Fitting an antibody Fv to a Corynebacterium Nudix hydrolase domain protein

The site on this Nudix hydrolase domain-containing protein from Corynebacterium posed a mixed chemical problem. Its strands offered hydrophobic side chains, while nearby loops and a helix carried acidic ones. A binder had to cover the nonpolar surface without stranding a carboxylate away from water or a polar partner. All structures and effects on binding described here came from computer modelling, and none was measured.

Target sequence: MSENPTSPSSTADISEIVAIVLRDTHGRVLVIRATSTPEFVLPFGSIDTTIDPARAAQLIAHEAVRAVIDMSKLRRLATYVSSAANGAPETIHAHVYVYEEEISVAHPDKEIAELAWVDPAAPDVEIAPLLKERVFPAL

Starting Fv: VH: EVKLVESGGGLVKPGGSLKLSCTASGIDAFYNIMSWVRQIPEKRLEWVASIRSFGKANYPDSVKGRFTISRDNVRNILYLQMSSLRSEDTALYYCARLKQKSYWGQGTLVTVSS VL: DIVMTQAAFSNPVTLGTSASISCRSTKSLKTKDDIIPLYWYLQKPGQSPQLLIYQNSNRFSGVPDRFSSSGSGTDFTLRISRVEAEDVGVYYCAQSVDSPYTFGGGTKLEIK

Co-folded model of the target and the binder:
């Protein structure tokens, strides 16, 4: 019997992020995939602890998918601890927000290869641990 | 253990170009804001580029339009493409994650010969 | 741009005594959440900078409690309460209130 999982060895390896749940008219959730990686993630960004997470969610929605967020319709879902996507070594602390209105998005350029609208009860693409284990079950 | 290793520095003529690389391990550039910071010997540190989630980049006016930060998320490599180099760009260039979870590489020296 | 100003040298110190290093900014560093995004780094001879203090009041993991930072507004001080030989190097302050992120010119600490 080789190794067992141990407790997290260091809190210094945690990455703080903000992520946002955006829905279409069918209740599907927008997920995005970075170039050359298999797992889909929510639109997210690393946060500087000097920025209000709700304001950060508004910013990342626009930067990632050109979504224009009305702050009055943004609701905090929870803060989750999860493994990172695509086998990255970090533990992530994700401050997750839900937008309470359907919105239009545009295809992003740069590092995003693909966007998809997925049913959170039956996703048809490979999704990151945060989505599979925390966010989708909570929706 | 986080490790950042820079490479690609060297001697270049004014007006020339150079591309620096930073190989990251123990940290994924995708989940972090990554930066390049330079240090002129015996002088202050100067931030020169940062890249955020999904490729958004920021630069100070001193290098804007001449330097481009980018990354390869599969190979976990951060790049700094430098063009229109000037003697003032001569410095040791560090790859770093800054602020409260600070990690720095050893630096790679760029010399712009006047 | 916010300019961060430090004296280039501190007075040489005797081992076991205290040292203080000052940093001044051209603009108040307080954010609306009362966070002060001021950072202190030490660069030991031949090494890369290493973080000592973040957000003016928090020691980075592994930094001894003899290092502390105080001040507000535009005037900040790093104190080293029992200087050891390993503390030799150049100390930099830095701010992340506004882009561009800027560093002080560094203050060299020397042992008598």
């Amino acid at each position: 019997m080789s190794e067992n999982p141990t407790s997290p060895s260091s809190t210094a390896d945690i990455s703080e992020i903000v992520a946002i749940v955006l829905r279409d008219t069918h209740g599907r959730v927008l997920v995005i995939r970075a170039t050359s990686t298999p797992e889909f993630v929510l639109p997210f960004g690393s946060i500087d602890t000097t920025i209000d997470p709700a304001r950060a969610a508004q910013l990342i929605a626009h930067e990632a998918v050109r979504a224009v967020i009305d702050m009055s319709k943004l609701r905090r879902l929870a803060t989750y601890v999860s493994s990172a996507a695509n086998g990255a070594p970090e533990t992530i602390h994700a401050h997750v927000y839900v937008y309470e209105e359907e919105i239009s998005v545009a295809h992003p350029d740069k590092e995003i290869a693909e966007l998809a609208w997925v049913d959170p009860a039956a996703p048809d693409v490979e999704i990151a641990p945060l989505l599979k284990e925390r966010v989708f079950p909570a929706l | 253990e986080v490790k950042l290793v820079e490479s690609g520095g060297g001697l270049v003529k004014p007006g020339g170009s150079l591309k620096l690389s930073c190989t990251a391990s123990g940290i994924d550039a995708f989940y972090n804001i990554m930066s390049w910071v330079r240090q002129i010997p015996e002088k202050r540190l100067e931030w020169v580029a940062s890249i955020r989630s999904f490729g958004k980049a920021n630069y100070p006016d001193s290098v804007k339009g001449r330097f481009t930060i980018s990354r390869d998320n599969v190979r976990n490599i951060l790049y700094l493409q430098m063009s229109s180099l000037r003697s003032e760009d001569t410095a040791l260039y560090y790859c770093a994650r800054l602020k409260q979870k600070s990690y720095w590489g050893q630096g790679t020296l760029v010399t712009v010969s006047s | 741009d916010i300019v961060m100003t430090q004296a280039a040298f501190s007075n040489p110190v005797t081992l076991g005594t205290s040292a203080s290093i000052s940093c001044r900014s051209t603009k108040s560093l307080k954010t609306k959440d009362d966070i002060i995004p001021l950072y202190w780094y030490l660069q030991k001879p031949g090494q890369s900078p290493q973080l000592l203090i973040y957000q003016n009041s928090n020691r980075f993991s592994g930094v001894p409690d003899r290092f502390s930072s105080s001040g507000s507004g535009t005037d900040f001080t790093l104190r080293i309460s029992r200087v050891e030989a390993e503390d030799v190097g150049v100390y930099y302050c830095a701010q992340s209130v506004d882009s561009p992120y800027t560093f002080g010119g560094g203050t060299k600490l020397e042992i008598k």

Residues are numbered sequentially along each chain, not by an antibody scheme, and binder residues are labelled VH or VL. Each round mutated the incumbent, the best design up to that point, and was judged against it.

1. The first round made VH I27->R in CDR-H1, where the isoleucine only grazed target P89 and E90. Predicted binding was far weaker, and the variant could not be placed reliably on the target. An arginine near a glutamate looks attractive on paper, but so light a contact may have concealed a role for the isoleucine in shaping its loop. The starting design remained the incumbent.

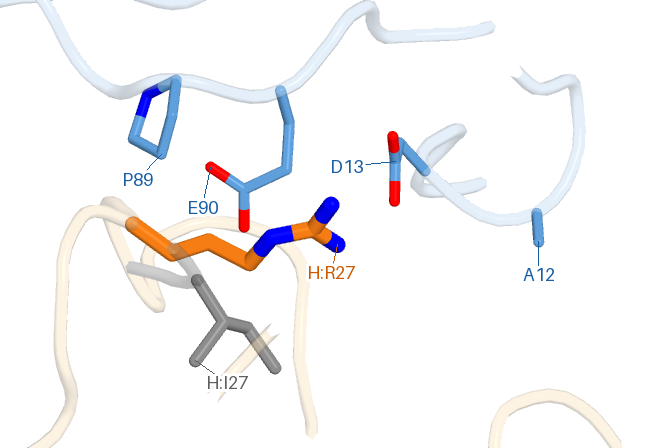
VH I27->R laid onto the earlier pose near target D13, P89 and E90, with the old side chain gray, the new one orange and target residues blue. These views use one predicted model apiece and draw its polar contacts as dashes; the description keeps to bonds found in a majority of the models.

2. Next came VH R52->Y, S53->A and G55->L, all in CDR-H2. The arginine had formed a salt bridge with target E63, the serine had hydrogen-bonded to the backbone of target S46, and the glycine backbone had bonded to target E111. The set was predicted to be tolerated, with no real gain, and was not kept. In a different pose, VH Y52 lay against target I17, F44 and S46, VH A53 against target F44, and VH L55 against target L59. New nonpolar contact may have roughly repaid the lost polar bonds.

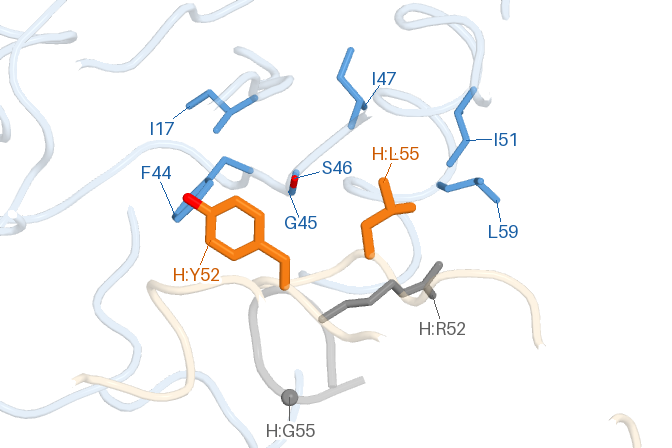
VH R52->Y and G55->L with target I17, F44, S46 and L59.

3. This round combined VH G26->P, N32->D and K101->L. The glycine had brushed target P89, the asparagine had hydrogen-bonded to target E90, and the lysine, in CDR-H3, had bonded to the backbone of target I14. Computed binding went down sharply, leaving no dependable pose, and the mutations were dropped. Aspartate would plausibly repel target E90, leucine has no side-chain hydrogen-bond donor, and proline restricts the backbone, but their effects could not be separated.

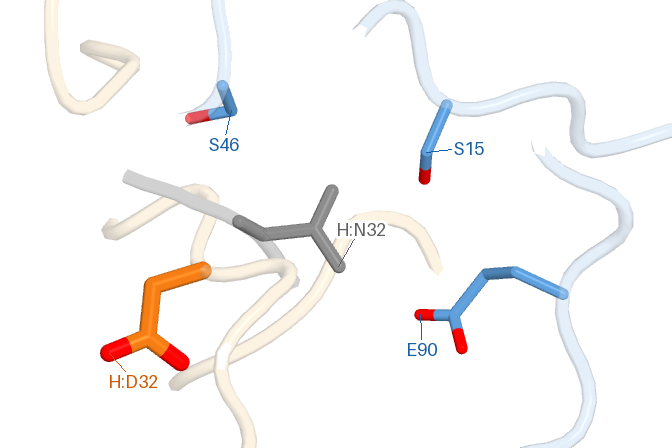
VH N32->D with target S15, S46 and E90.

4. VH I27->R returned alongside VH Y31->L and K101->E. The isoleucine lay at the edge of target P89 and E90, and the lysine bonded to the target I14 backbone. The tyrosine nestled among target I17, F44, A84, A88 and I92, bonding through its backbone to target S46 and through its hydroxyl to the target A85 backbone. The trio was predicted to be severely damaging and was discarded. No credible complex emerged. Since VH I27->R had done comparable harm alone, the round said little about the other two mutations.

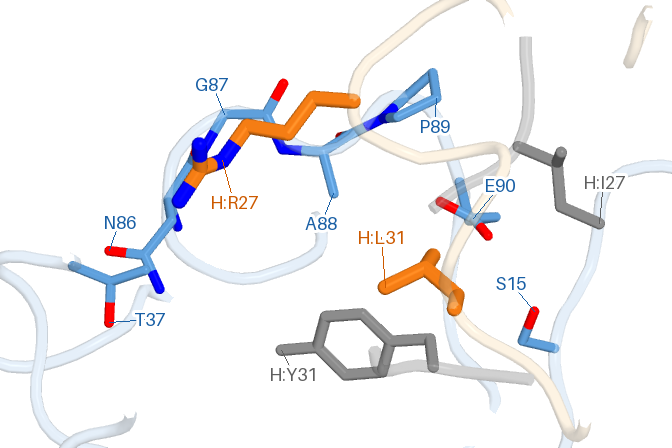
VH Y31->L and I27->R laid onto the earlier pose, with target S15, A88, P89 and E90.

5. VH Y31->F removed the hydroxyl that reached the target A85 backbone, while VH G55->F put a ring on the glycine whose backbone bonded to target E111. The pair underperformed in silico, and the incumbent stood. The binding mode was too uncertain to interpret. Either the missing hydroxyl or the added bulk in CDR-H2 could have been responsible.

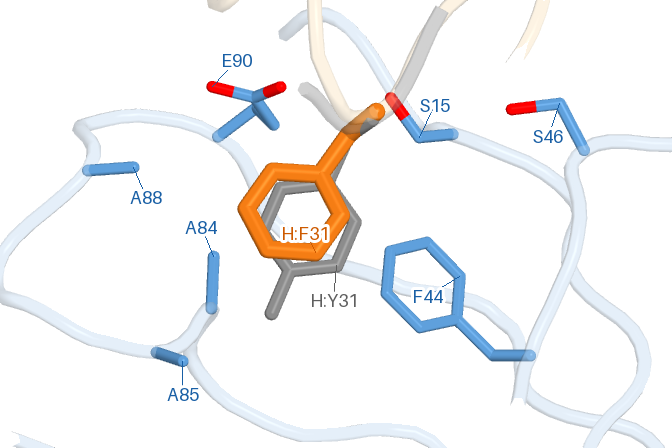
VH Y31->F with target F44, S46, A84, A85 and A88.

6. VH R52->K and F54->M altered the arginine paired with target E63 and the phenylalanine resting against target I32, F44 and I112. Together they were predicted to boost binding, and this variant became the incumbent. The lysine kept the salt bridge, and the methionine still covered target I32 and F44. As the pose shifted, VH N73 gained a backbone hydrogen bond to target S36 and VH D28 escaped its like-charge encounter with target E90, although VH Y31 lost its bond to target S46. Slimmer side chains of similar chemistry may have let the Fv settle more comfortably, but neither mutation could be credited alone.

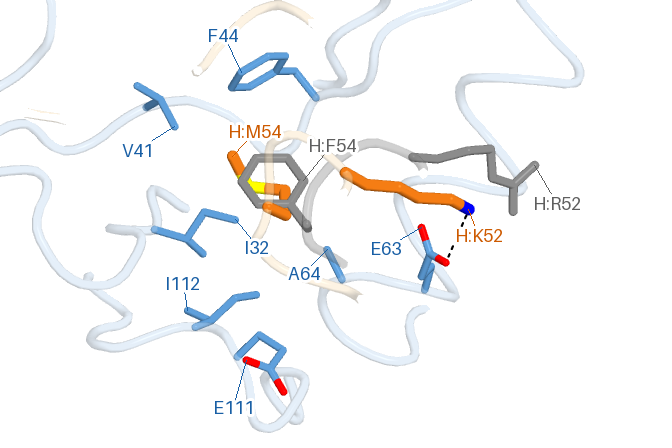
VH F54->M and R52->K with target I32, F44, E63 and I112.

7. The next variant carried VH I27->L, D28->G and S53->A. In the incumbent, the isoleucine skimmed target A88 and E90, the aspartate backbone bonded to target E90, and the serine touched target F44. Predicted binding was weaker, so none was retained. The glycine and alanine preserved their predecessors' contacts, while the leucine just reached target D13. VH Y31 gained contacts, but the hydrogen bonds from VH N32 to target E90 and from VH N73 to target S36 disappeared. Those losses, perhaps reflecting a looser CDR-H1, may have outweighed the gains.

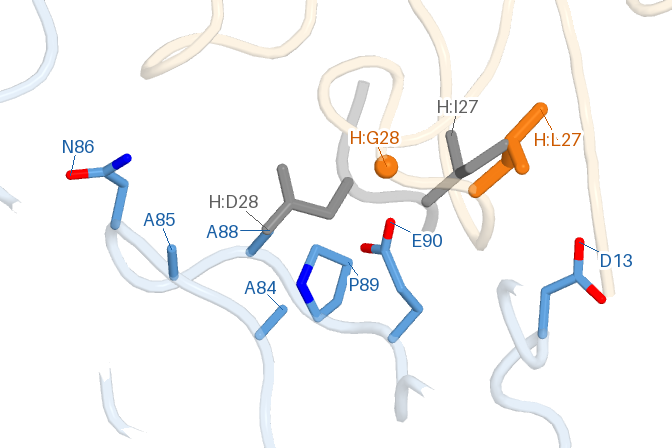
VH D28->G and I27->L with target D13, A88, P89 and E90.

8. VH G55->F was tested alone, at a glycine now in only faint contact with target E111. Computed binding went down, and the glycine stayed. The ring reached target I32, E63, A64 and E111, and the Fv shifted, gaining a salt bridge from VH R97 to target D13. However, VH K52 lost its salt bridge with target E63, and VH N73 its bond to target S36. In these surroundings, making room for the ring apparently cost more than it returned.

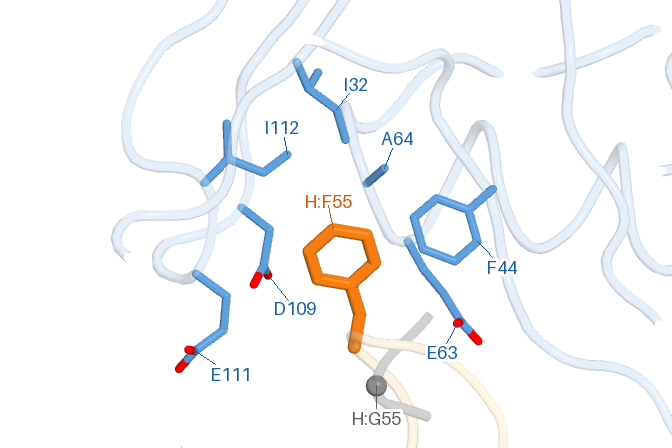
VH G55->F, with the old binder laid onto the new pose, near target I32, E63, A64 and E111.

9. VH M54->L replaced the methionine lying against target I32 and F44. The mutation was predicted to be advantageous and passed into the incumbent. Leucine touched the same residues, and a shift in pose added a hydrogen bond from VL Q55 to target T50. Its branched side chain has fewer rotatable bonds than methionine and may have fitted this hydrophobic patch at a lower cost in flexibility.

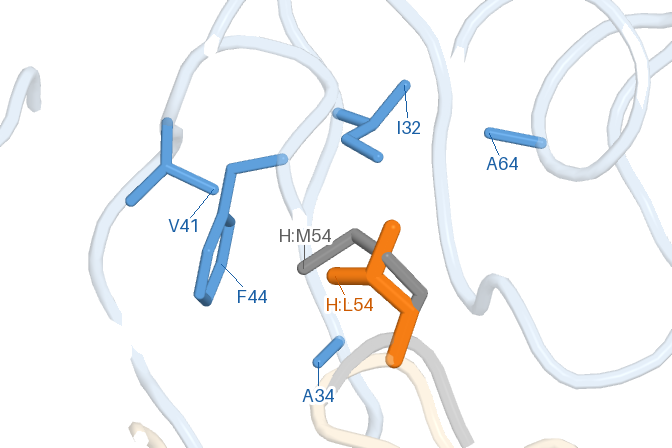
VH M54->L with target I32, A34, V41 and F44.

10. VH G55->F was paired with VH K101->R. The glycine sat at the fringe of target E111, and the lysine both touched target I14 and bonded to its backbone. The pair underperformed badly in silico and was set aside. The arginine stayed against target I14 and traded the backbone bond for a salt bridge with target D13, while the ring met target I60 and E63. In the shifted pose, VH K52 and K56 no longer leaned on target E63, and VH Q100 lost its bond to target T49. The new salt bridge seemingly could not compensate for the rearrangement.

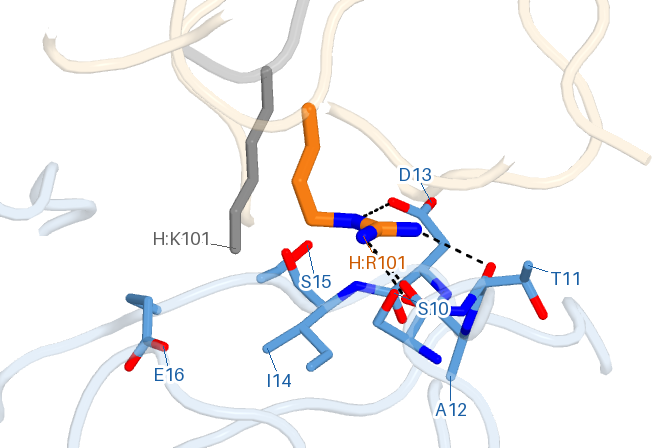
VH K101->R with target D13, I14 and S15.

11. VH F30->I changed the ring that contacted target A34 and F44, and VH G55->N changed the glycine beside target E111. These mutations were predicted to diminish binding greatly and were not adopted. Modelling gave no trustworthy arrangement of the complex. Isoleucine may have been a poor substitute for a flat ring against target F44, though the asparagine could equally have contributed.

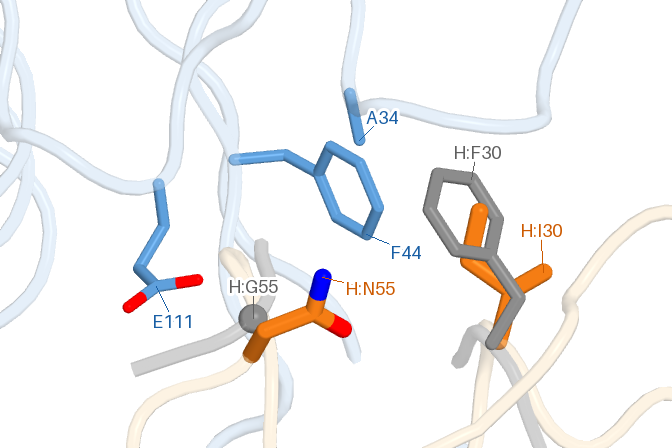
VH F30->I and G55->N with target A34, F44 and E111.

12. VH G55->F was tried alone again, now next to VH L54, at the glycine that lightly touched target E111. Predicted binding was much weaker, and the incumbent was unchanged. The ring lodged against target G45, I60 and E63, the pose moved, and VH K52 again lost its salt bridge with target E63. New VL contacts with target T49 and T50 did not appear to offset this. The result also showed that the drop in round 10 need not have come from the arginine.

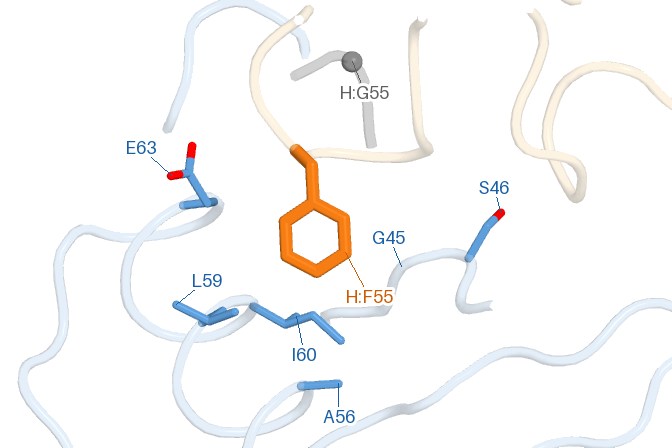
VH G55->F, with the old binder laid onto the new pose, near target G45, I60 and E63.

13. VL D33->R reversed the charge of a CDR-L1 residue that had no consistent contact with the target. Computed binding was essentially unchanged, and the mutation was not carried forward. The arginine lay along target T50, I51 and D52, bonding to the target I51 backbone and forming a salt bridge with target D52. Meanwhile, the pose shifted, VH Q100 lost its bond to target T49, and VL Q55 switched from target T50 to T49. The gains and losses may simply have cancelled.

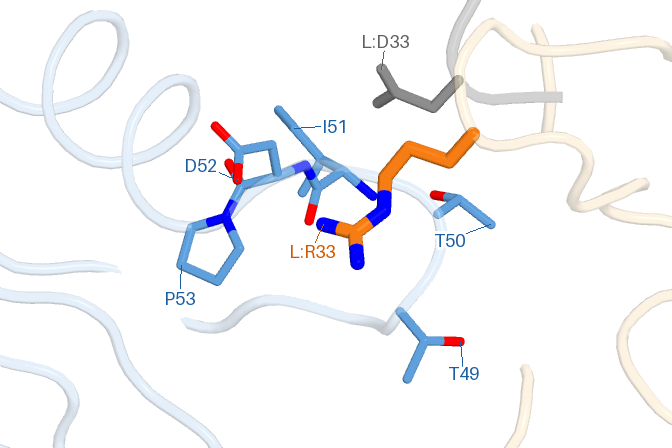
VL D33->R, with the old binder laid onto the new pose, near target T50, I51 and D52.

14. This round brought together VH D28->S, G55->F and K56->S. The aspartate had hydrogen-bonded to target N86 and the target A85 backbone, and through its own backbone to target E90. The glycine had grazed target E111. The lysine had touched target E63 and paired with target D109, but sat near the like charge of target R66. The combination outperformed the incumbent in silico and replaced it. VH S28 bonded to target E90 through both backbone and side chain, VH F55 rested on target A64, and VH S56 made no lasting contact. The pose shifted, yet VH K52 kept its salt bridge with target E63, while VH I27, F30 and Y31 gained contact with target D13, V41 and A84, respectively. Since the ring alone had twice lowered predicted binding, one or both serines probably made the difference, perhaps by freeing space beside it or by giving target E90 a neutral partner.

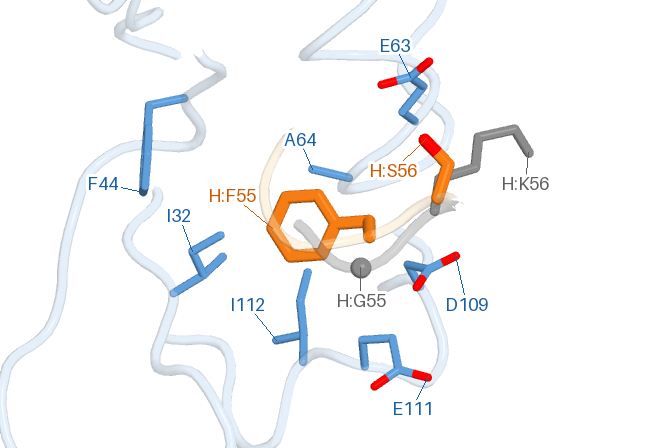
VH G55->F and K56->S, with the old binder laid onto the new pose, near target E63, A64, D109 and E111.

The round 14 design was the best overall, with a confidently modelled interface and far stronger predicted binding than the start. It carried VH D28->S, R52->K, F54->L, G55->F and K56->S, with VL unchanged.

Final Fv: VH: EVKLVESGGGLVKPGGSLKLSCTASGISAFYNIMSWVRQIPEKRLEWVASIKSLFSANYPDSVKGRFTISRDNVRNILYLQMSSLRSEDTALYYCARLKQKSYWGQGTLVTVSS VL: DIVMTQAAFSNPVTLGTSASISCRSTKSLKTKDDIIPLYWYLQKPGQSPQLLIYQNSNRFSGVPDRFSSSGSGTDFTLRISRVEAEDVGVYYCAQSVDSPYTFGGGTKLEIK

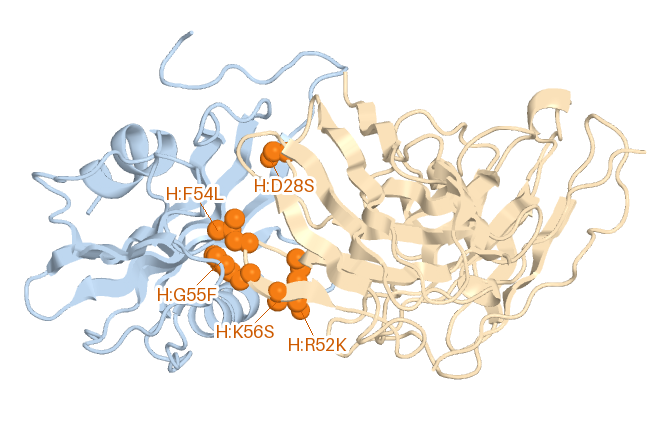
The final complex, with the target pale blue, the binder pale orange and side chains that differ from the start as orange spheres.

For this target, the predictions favored hydrophobic cover centred on target F44. VH F30 lay against target A34, V41 and F44, and VH Y31 filled the patch lined by target I17, F44, A84, A88 and I92 while bonding to the target A85 backbone. Both rings seemed worth preserving, although neither was mutated alone. At VH position 54, leucine suited target I32 and F44 better than methionine did.

Around this core, the modelled interface met the target's acids with neutral donors or positive charges. VH S28 and N32 bonded to target E90, VH K52 paired with target E63, VH R97 with target D48, and VH K101 with target D13 while also holding the target I14 backbone. The predictions argued against arginine at VH position 27 and, less directly, against acids facing target E90. They favored phenylalanine at VH position 55 only together with the serines at VH positions 28 and 56, and offered no clear reward for an extra salt bridge from CDR-L1.